A binder to the ASCH domain-containing protein from Katanobacteria faced a mixed chemical problem at this site. Its strands and loops placed hydrophobic side chains among acidic and basic ones, so an antibody had to cover nonpolar surface while leaving charges and backbone groups with suitable partners.

Target sequence: MEVLIMAPEHKAGIQGINGKVGTKKVTIRNRHRPQFRVDDMIRIVSSDDSWGCATILTSVEFYTYATIPEKDFVDDGFISREDMISGMKKYYPQIEPTSEVTVLRWGRIFMSWAKR

Starting antibody Fv: VH: QVQLLESGGKLVKPGGSLRLSCAASGFTIDEKAHIWIRQAPGKGLEWISYIGAGRGNAIYADSLMGRFTISRDNAKNSLYLQMNSLRTEDTAVYYCARIKILYTEDGDFVMLIDHWGQGTLVTVSS VL: DIVMTQSPLSLPVTPGEPASISCRSSQSLLYEYLYVPVEWYLQKPGQSPQLLIYLNSNRASGVPDRFSGSGSGTDFTLKISRVEAEDAGVYYCMQNLQMPLTFGGGTKVEIK

The two are predicted to dock like this:
Amino acid sequence: MEVLIMAPEHKAGIQGINGKVGTKKVTIRNRHRPQFRVDDMIRIVSSDDSWGCATILTSVEFYTYATIPEKDFVDDGFISREDMISGMKKYYPQIEPTSEVTVLRWGRIFMSWAKR
Amino acid sequence: QVQLLESGGKLVKPGGSLRLSCAASGFTIDEKAHIWIRQAPGKGLEWISYIGAGRGNAIYADSLMGRFTISRDNAKNSLYLQMNSLRTEDTAVYYCARIKILYTEDGDFVMLIDHWGQGTLVTVSS
Amino acid sequence: DIVMTQSPLSLPVTPGEPASISCRSSQSLLYEYLYVPVEWYLQKPGQSPQLLIYLNSNRASGVPDRFSGSGSGTDFTLKISRVEAEDAGVYYCMQNLQMPLTFGGGTKVEIK
Repeated sequence: MEVLIMAPEHKAGIQGINGKVGTKKVTIRNRHRPQFRVDDMIRIVSSDDSWGCATILTSVEFYTYATIPEKDFVDDGFISREDMISGMKKYYPQIEPTSEVTVLRWGRIFMSWAKR
Repeated sequence: QVQLLESGGKLVKPGGSLRLSCAASGFTIDEKAHIWIRQAPGKGLEWISYIGAGRGNAIYADSLMGRFTISRDNAKNSLYLQMNSLRTEDTAVYYCARIKILYTEDGDFVMLIDHWGQGTLVTVSS
Repeated sequence: DIVMTQSPLSLPVTPGEPASISCRSSQSLLYEYLYVPVEWYLQKPGQSPQLLIYLNSNRASGVPDRFSGSGSGTDFTLKISRVEAEDAGVYYCMQNLQMPLTFGGGTKVEIK
């Protein structure tokens, strides 16, 4: 099963809370990742294994840091392209504006579980 | 013409194993997600497993955890359900079915079962 | 798991008369976008199930307009405006909001 690792604090944004649907439905990933396809069922799991869920990929788009549409990095929580690149350099110090990225979008969470 | 044809159902003893096949025609098997559903005699329908399009990631009903495995062979345009540690309550007609995914304007999806196979009968009895 | 409860269990109907089948979910199936993830299937005697209605109210290809679905929240209804002999069989509702996919217990429609 394809797995996307997320920081633990994204649980409510991805899975929703108190009967409200989650609003985080996009992630920007470093590098070209052609293994992801629309219609794939994916698992989204926290890095500390405290939660997980499953959904369907509804969009897979390939860009460079220079070419990601504004909507995609704003929806992923960045305030500007510079903010996105600065944030990503903390994890990938050697990225350039021409470095490749993959933007993944998903639909509703149709299965979720607590850690085990 | 889209068709799904199950085979392999037979009488097996409790504790035994059996592999069911589902041959697809009219489309390429990895273009769509698929499920296995069963129907015990005189009973309703129960979902067993789901295999995604493309890479074929799978999930299973919790009640069947560890005993059944869904798989796909693209070269044979076929799905399989491997059933192990069979119990009498596994007696049922087993259907494979194709999932059509509809995408909404807001970037969400809806699943529907658009084609069912004919079913194949598995009987688990001593 | 979401439990789908159908009624009635059995429904004898005179040809030409209307029929109504109820399905109730154990929790709300309402989406943010008013898409209701309820489907209706018909299993004719000796056959596999076939799709009748998807997204609560849309008829599948080839399904006559005498079939209609409606409802929201937890209460859903399939109606047949004028039952015909070919409509005999067992009707199932299903939810696909979340896994596990779950079906109602079925309603057997019999033609008197």

All structures and binding effects came from a computer model, and none was measured. Residues were numbered sequentially along each chain, not by an antibody scheme. Each variant made one substitution in the reference, meaning the best design up to that point.

## Variant 1: VH G54->H

VH G54->H, in CDR-H2, was predicted to strengthen binding. Glycine had only grazed target R37 and D40, whereas histidine lay against both and hydrogen-bonded to the backbone of target V38. Nearby, VH R55 traded contact with target Q35 for D40, and VH N57 lost a hydrogen bond to the backbone of target E2. Filling a polar gap apparently outweighed these losses, and the variant became the reference.

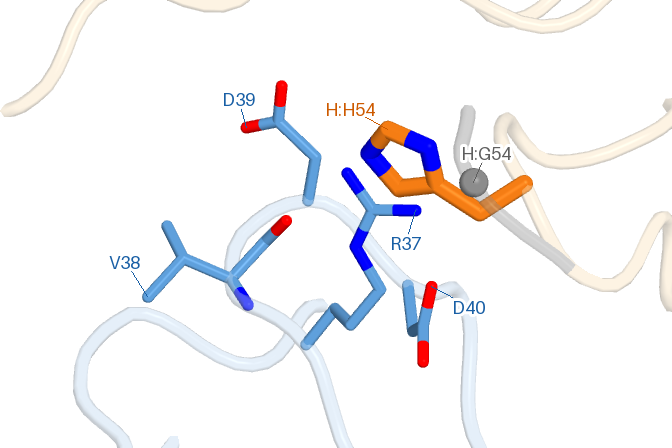
VH G54->H beside target R37, V38 and D40, with the old side chain in gray, the new one in orange and target residues in blue. Here and below, any dashes link polar atoms that lie close in one sampled model; some don't hold up in repeat predictions, and the text doesn't count them.

## Variant 2: VH Y50->R

The CDR-H2 substitution VH Y50->R was expected to hurt and was discarded. Both side chains rested on target M41, but a charged arginine was probably a poorer partner for methionine than an aromatic ring. Elsewhere, VH H54 lost its bond to target V38, the salt bridge from VH D108 moved from target R108 to K25, and VH W47 gained contact with target M111.

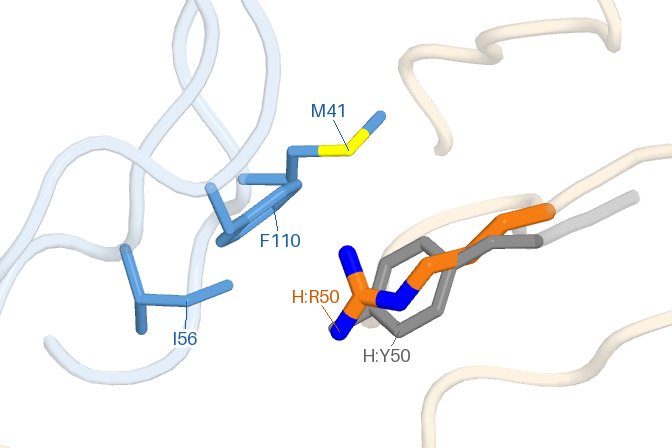
VH Y50->R with target M41, I56 and F110.

## Variant 3: VH F109->I

In CDR-H3, VH F109->I gave a predicted loss. Phenylalanine had spanned target I56, T58, G107, R108 and F110. Isoleucine preserved the hydrogen bond from its backbone to target R108 but packed only against I56, and some contacts elsewhere disappeared. The smaller, branched side chain seemed unable to cover this broad patch, so phenylalanine stayed.

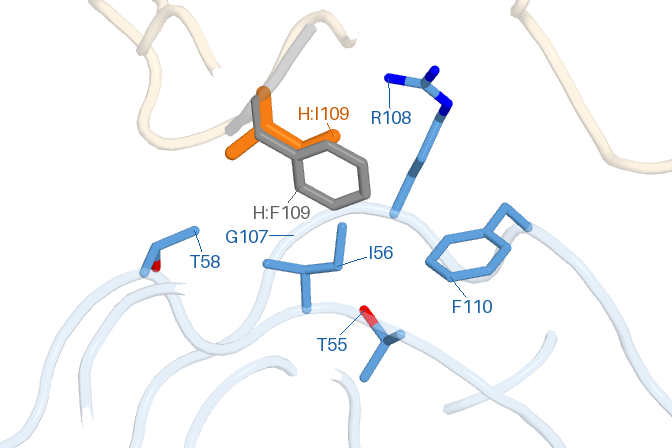
VH F109->I among target I56, T58, G107, R108 and F110.

## Variant 4: VH D108->P

VH D108->P, also in CDR-H3, was predicted to weaken binding greatly and was dropped. Aspartate had touched target G107 and R108, forming both a salt bridge with that arginine and a hydrogen bond to its backbone. The proline variant could not be placed reliably on the target, so its contacts were unknown. Proline lacks both the charge and a backbone NH, and its ring may also have distorted the loop.

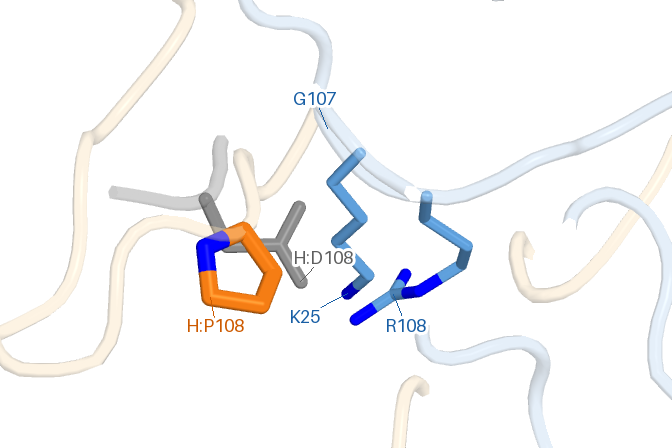
VH D108->P near target K25, G107 and R108.

## Variant 5: VL E32->D

Shortening a CDR-L1 acid through VL E32->D left predicted binding about the same. Glutamate had only brushed target V21, and aspartate made no consistent contact, which suggested there was little to lose here. The reference was unchanged.

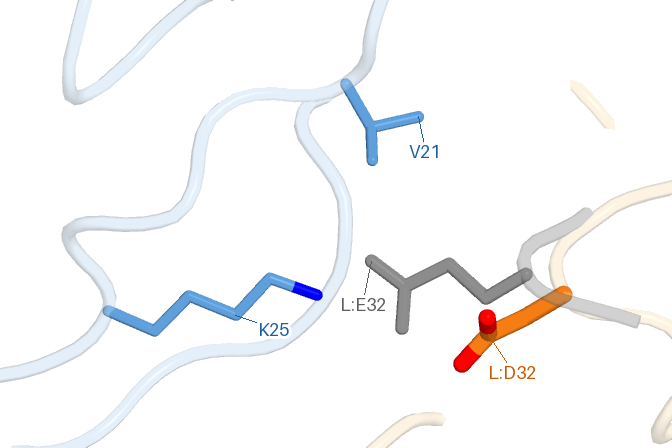
VL E32->D with target V21 and K25.

## Variant 6: VH I59->R

A predicted loss followed VH I59->R in CDR-H2. Isoleucine had sat against the hydrophobic target residues M41, F110 and M111. Arginine retained both methionines and reached target W113, but gave up F110 and brought its positive charge close to target R43. Repulsion and a poorer hydrophobic match were plausible causes, and isoleucine was retained.

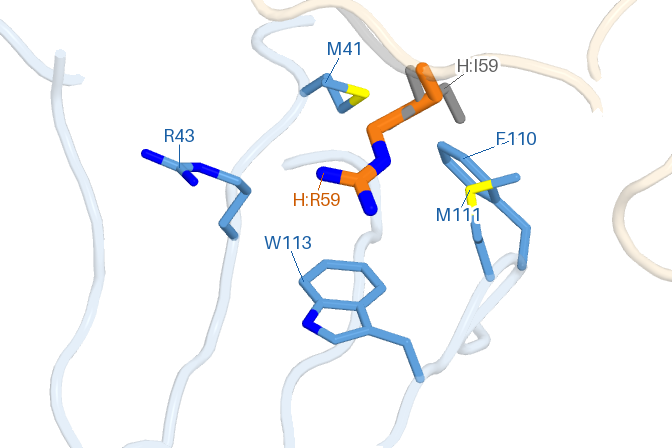
VH I59->R among target M41, R43, F110, M111 and W113.

## Variant 7: VH G107->Y

VH G107->Y, in CDR-H3, was expected neither to help nor to hurt. The hydrogen bond from its backbone to target T58 persisted, and the ring added contact with target S59 and R105. There was evidently room for bulk, but the extra contact brought no clear benefit, so glycine remained.

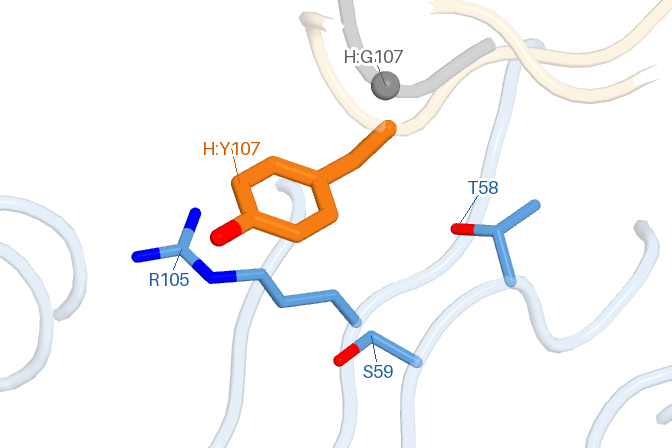
VH G107->Y beside target T58, S59 and R105.

## Variant 8: VH H54->N

Back in CDR-H2, VH H54->N was predicted to be neutral. Like histidine, asparagine lay against target R37 and bonded to the backbone of target V38, while a hydrogen bond replaced the packing on target D40. Either polar side chain appeared able to fill the space left by the original glycine. The reference kept histidine.

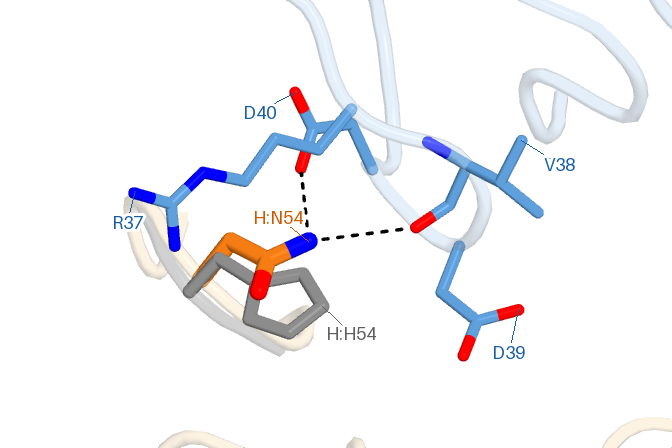
VH H54->N beside target R37, V38 and D40.

## Variant 9: VL Y31->W

The CDR-L1 substitution VL Y31->W made little predicted difference and was not adopted. Tyrosine had contacted target V21 and R108 and hydrogen-bonded to target K25. Tryptophan kept only the R108 contact, hinting that a ring against this arginine was the useful feature.

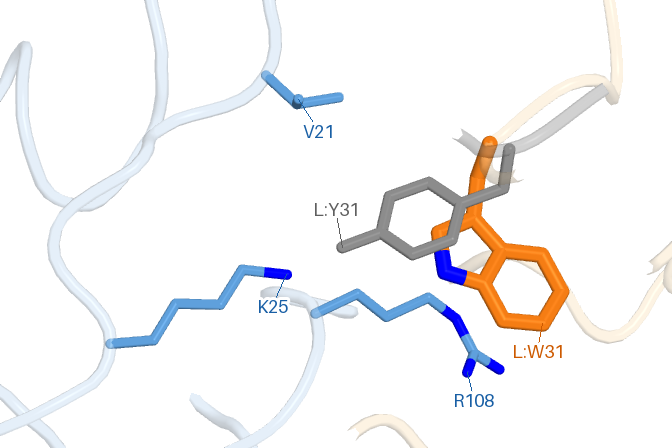
VL Y31->W with target V21, K25 and R108.

## Variant 10: VL L97->V

Predicted binding held steady with VL L97->V in CDR-L3. Both residues bonded to target R108 through their own backbone, which probably made the side chain less important. New contacts elsewhere, including VL Y31 with target G19 and K20, brought no clear advantage, and leucine stayed.

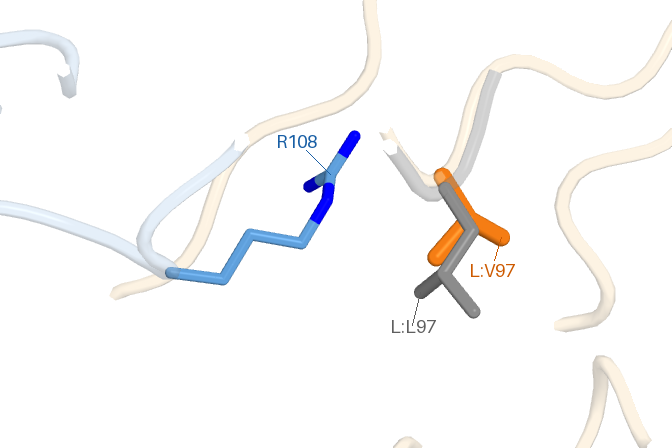
VL L97->V next to target R108.

## Variant 11: VH Y103->H

VH Y103->H, in CDR-H3, was expected to help. Tyrosine had hydrogen-bonded to target D39 and leaned on target V38 and T58, while histidine kept just the hydrogen bond. The contacts therefore did not explain the predicted gain. This substitution joined VH G54->H in the reference.

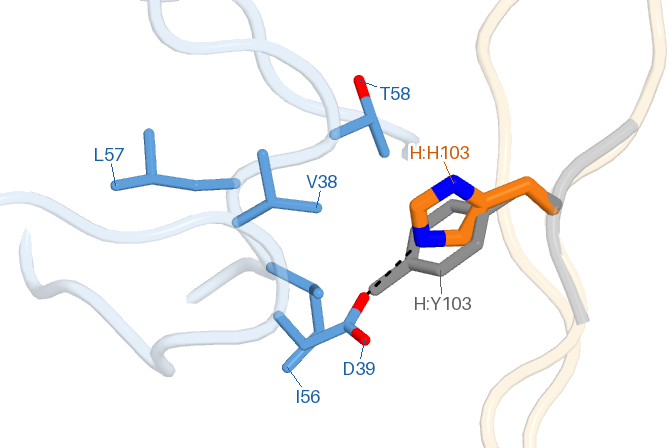
VH Y103->H near target V38, D39 and T58.

## Variant 12: VL P37->Y

In CDR-L1, VL P37->Y gave a predicted gain. Proline had made no lasting target contact, whereas tyrosine reached target R108, although VH D108 lost its contact with target G107. Aromatic rings pair well with the flat, charged end of arginine, which may have contributed, as may relief of proline's backbone constraint. This variant became the reference.

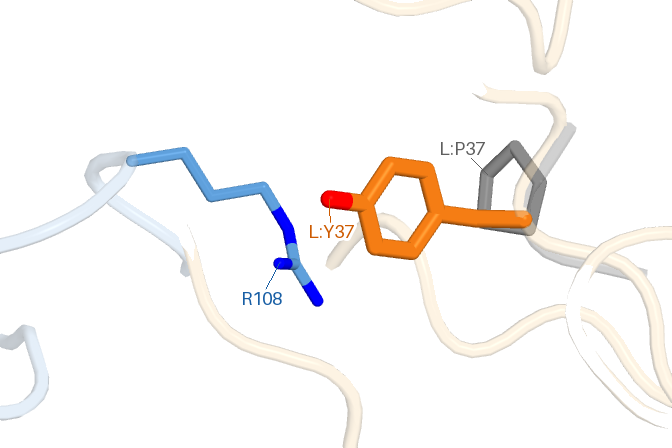
VL P37->Y next to target R108.

## Variant 13: VL M99->F

VL M99->F, in CDR-L3, had no clear predicted effect. Both residues lay against target F110 and shared a backbone-to-backbone hydrogen bond with it, perhaps the main role of this position. Contact with target M111 was lost, while VL E32 gained a salt bridge with target K25. Methionine was retained.

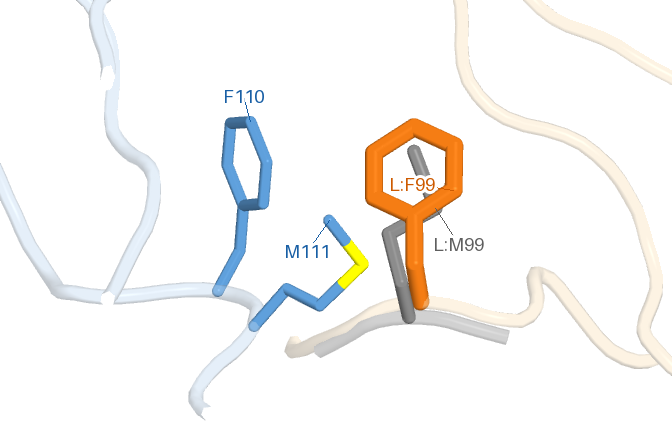
VL M99->F with target F110 and M111.

## Variant 14: VH A58->S

Adding a hydroxyl in CDR-H2 through VH A58->S was expected to change little. The hydrogen bond to target R43 came from the binder's backbone and survived, which likely explained the tolerance, although VL M99 lost contact with target M111. Alanine stayed in the reference.

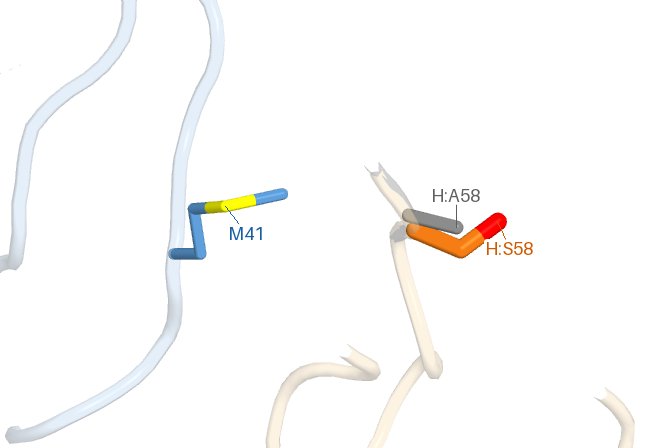
VH A58->S near target M41.

## Variant 15: VH F109->L

VH F109->L, in CDR-H3, was predicted to weaken binding and was set aside. Leucine kept the backbone bond to target R108 and touched target I56 and F110, but no longer packed against T58, G107 or R108. Elsewhere, VL Y37 gained a hydrogen bond to target R108 and VH H54 lost one to target D40. As with isoleucine, hydrophobicity alone seemed no substitute for the breadth of the ring.

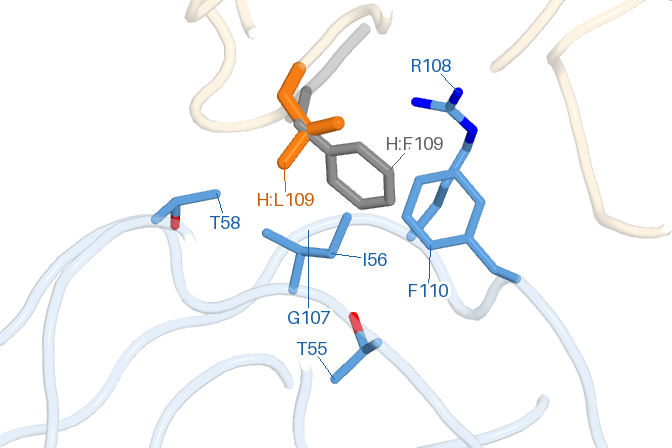
VH F109->L among target I56, T58, G107, R108 and F110.

## The final design

The best design combined VH G54->H, VH Y103->H and VL P37->Y. It showed a large predicted gain over the start, and its interface was modelled with confidence.

Final sequence: VH: QVQLLESGGKLVKPGGSLRLSCAASGFTIDEKAHIWIRQAPGKGLEWISYIGAHRGNAIYADSLMGRFTISRDNAKNSLYLQMNSLRTEDTAVYYCARIKILHTEDGDFVMLIDHWGQGTLVTVSS VL: DIVMTQSPLSLPVTPGEPASISCRSSQSLLYEYLYVYVEWYLQKPGQSPQLLIYLNSNRASGVPDRFSGSGSGTDFTLKISRVEAEDAGVYYCMQNLQMPLTFGGGTKVEIK

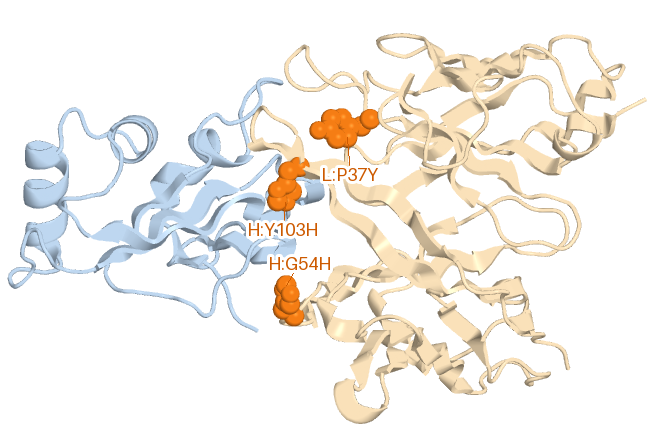
The final complex, with the target in pale blue, the binder in pale orange and side chains that differ from the start as orange spheres.

## What the predictions favored

The predictions favored a hydrophobic center, with the ring of VH F109 across target I56 and F110, and uncharged VH Y50 and I59 against target M41. Around target R108, they favored an acid at VH 108 and an aromatic ring at VL 37, alongside either ring tried at VL 31. Along the polar stretch from target R37 to D40, they preferred histidine or asparagine at VH 54 and histidine over tyrosine at VH 103.

VH 58, VH 107, VL 97 and VL 99 bonded through their backbones and tolerated the substitutions tried, without predicted benefit. The changes to avoid were smaller aliphatic side chains at VH 109, arginine at VH 50 or VH 59 and, above all, proline at VH 108.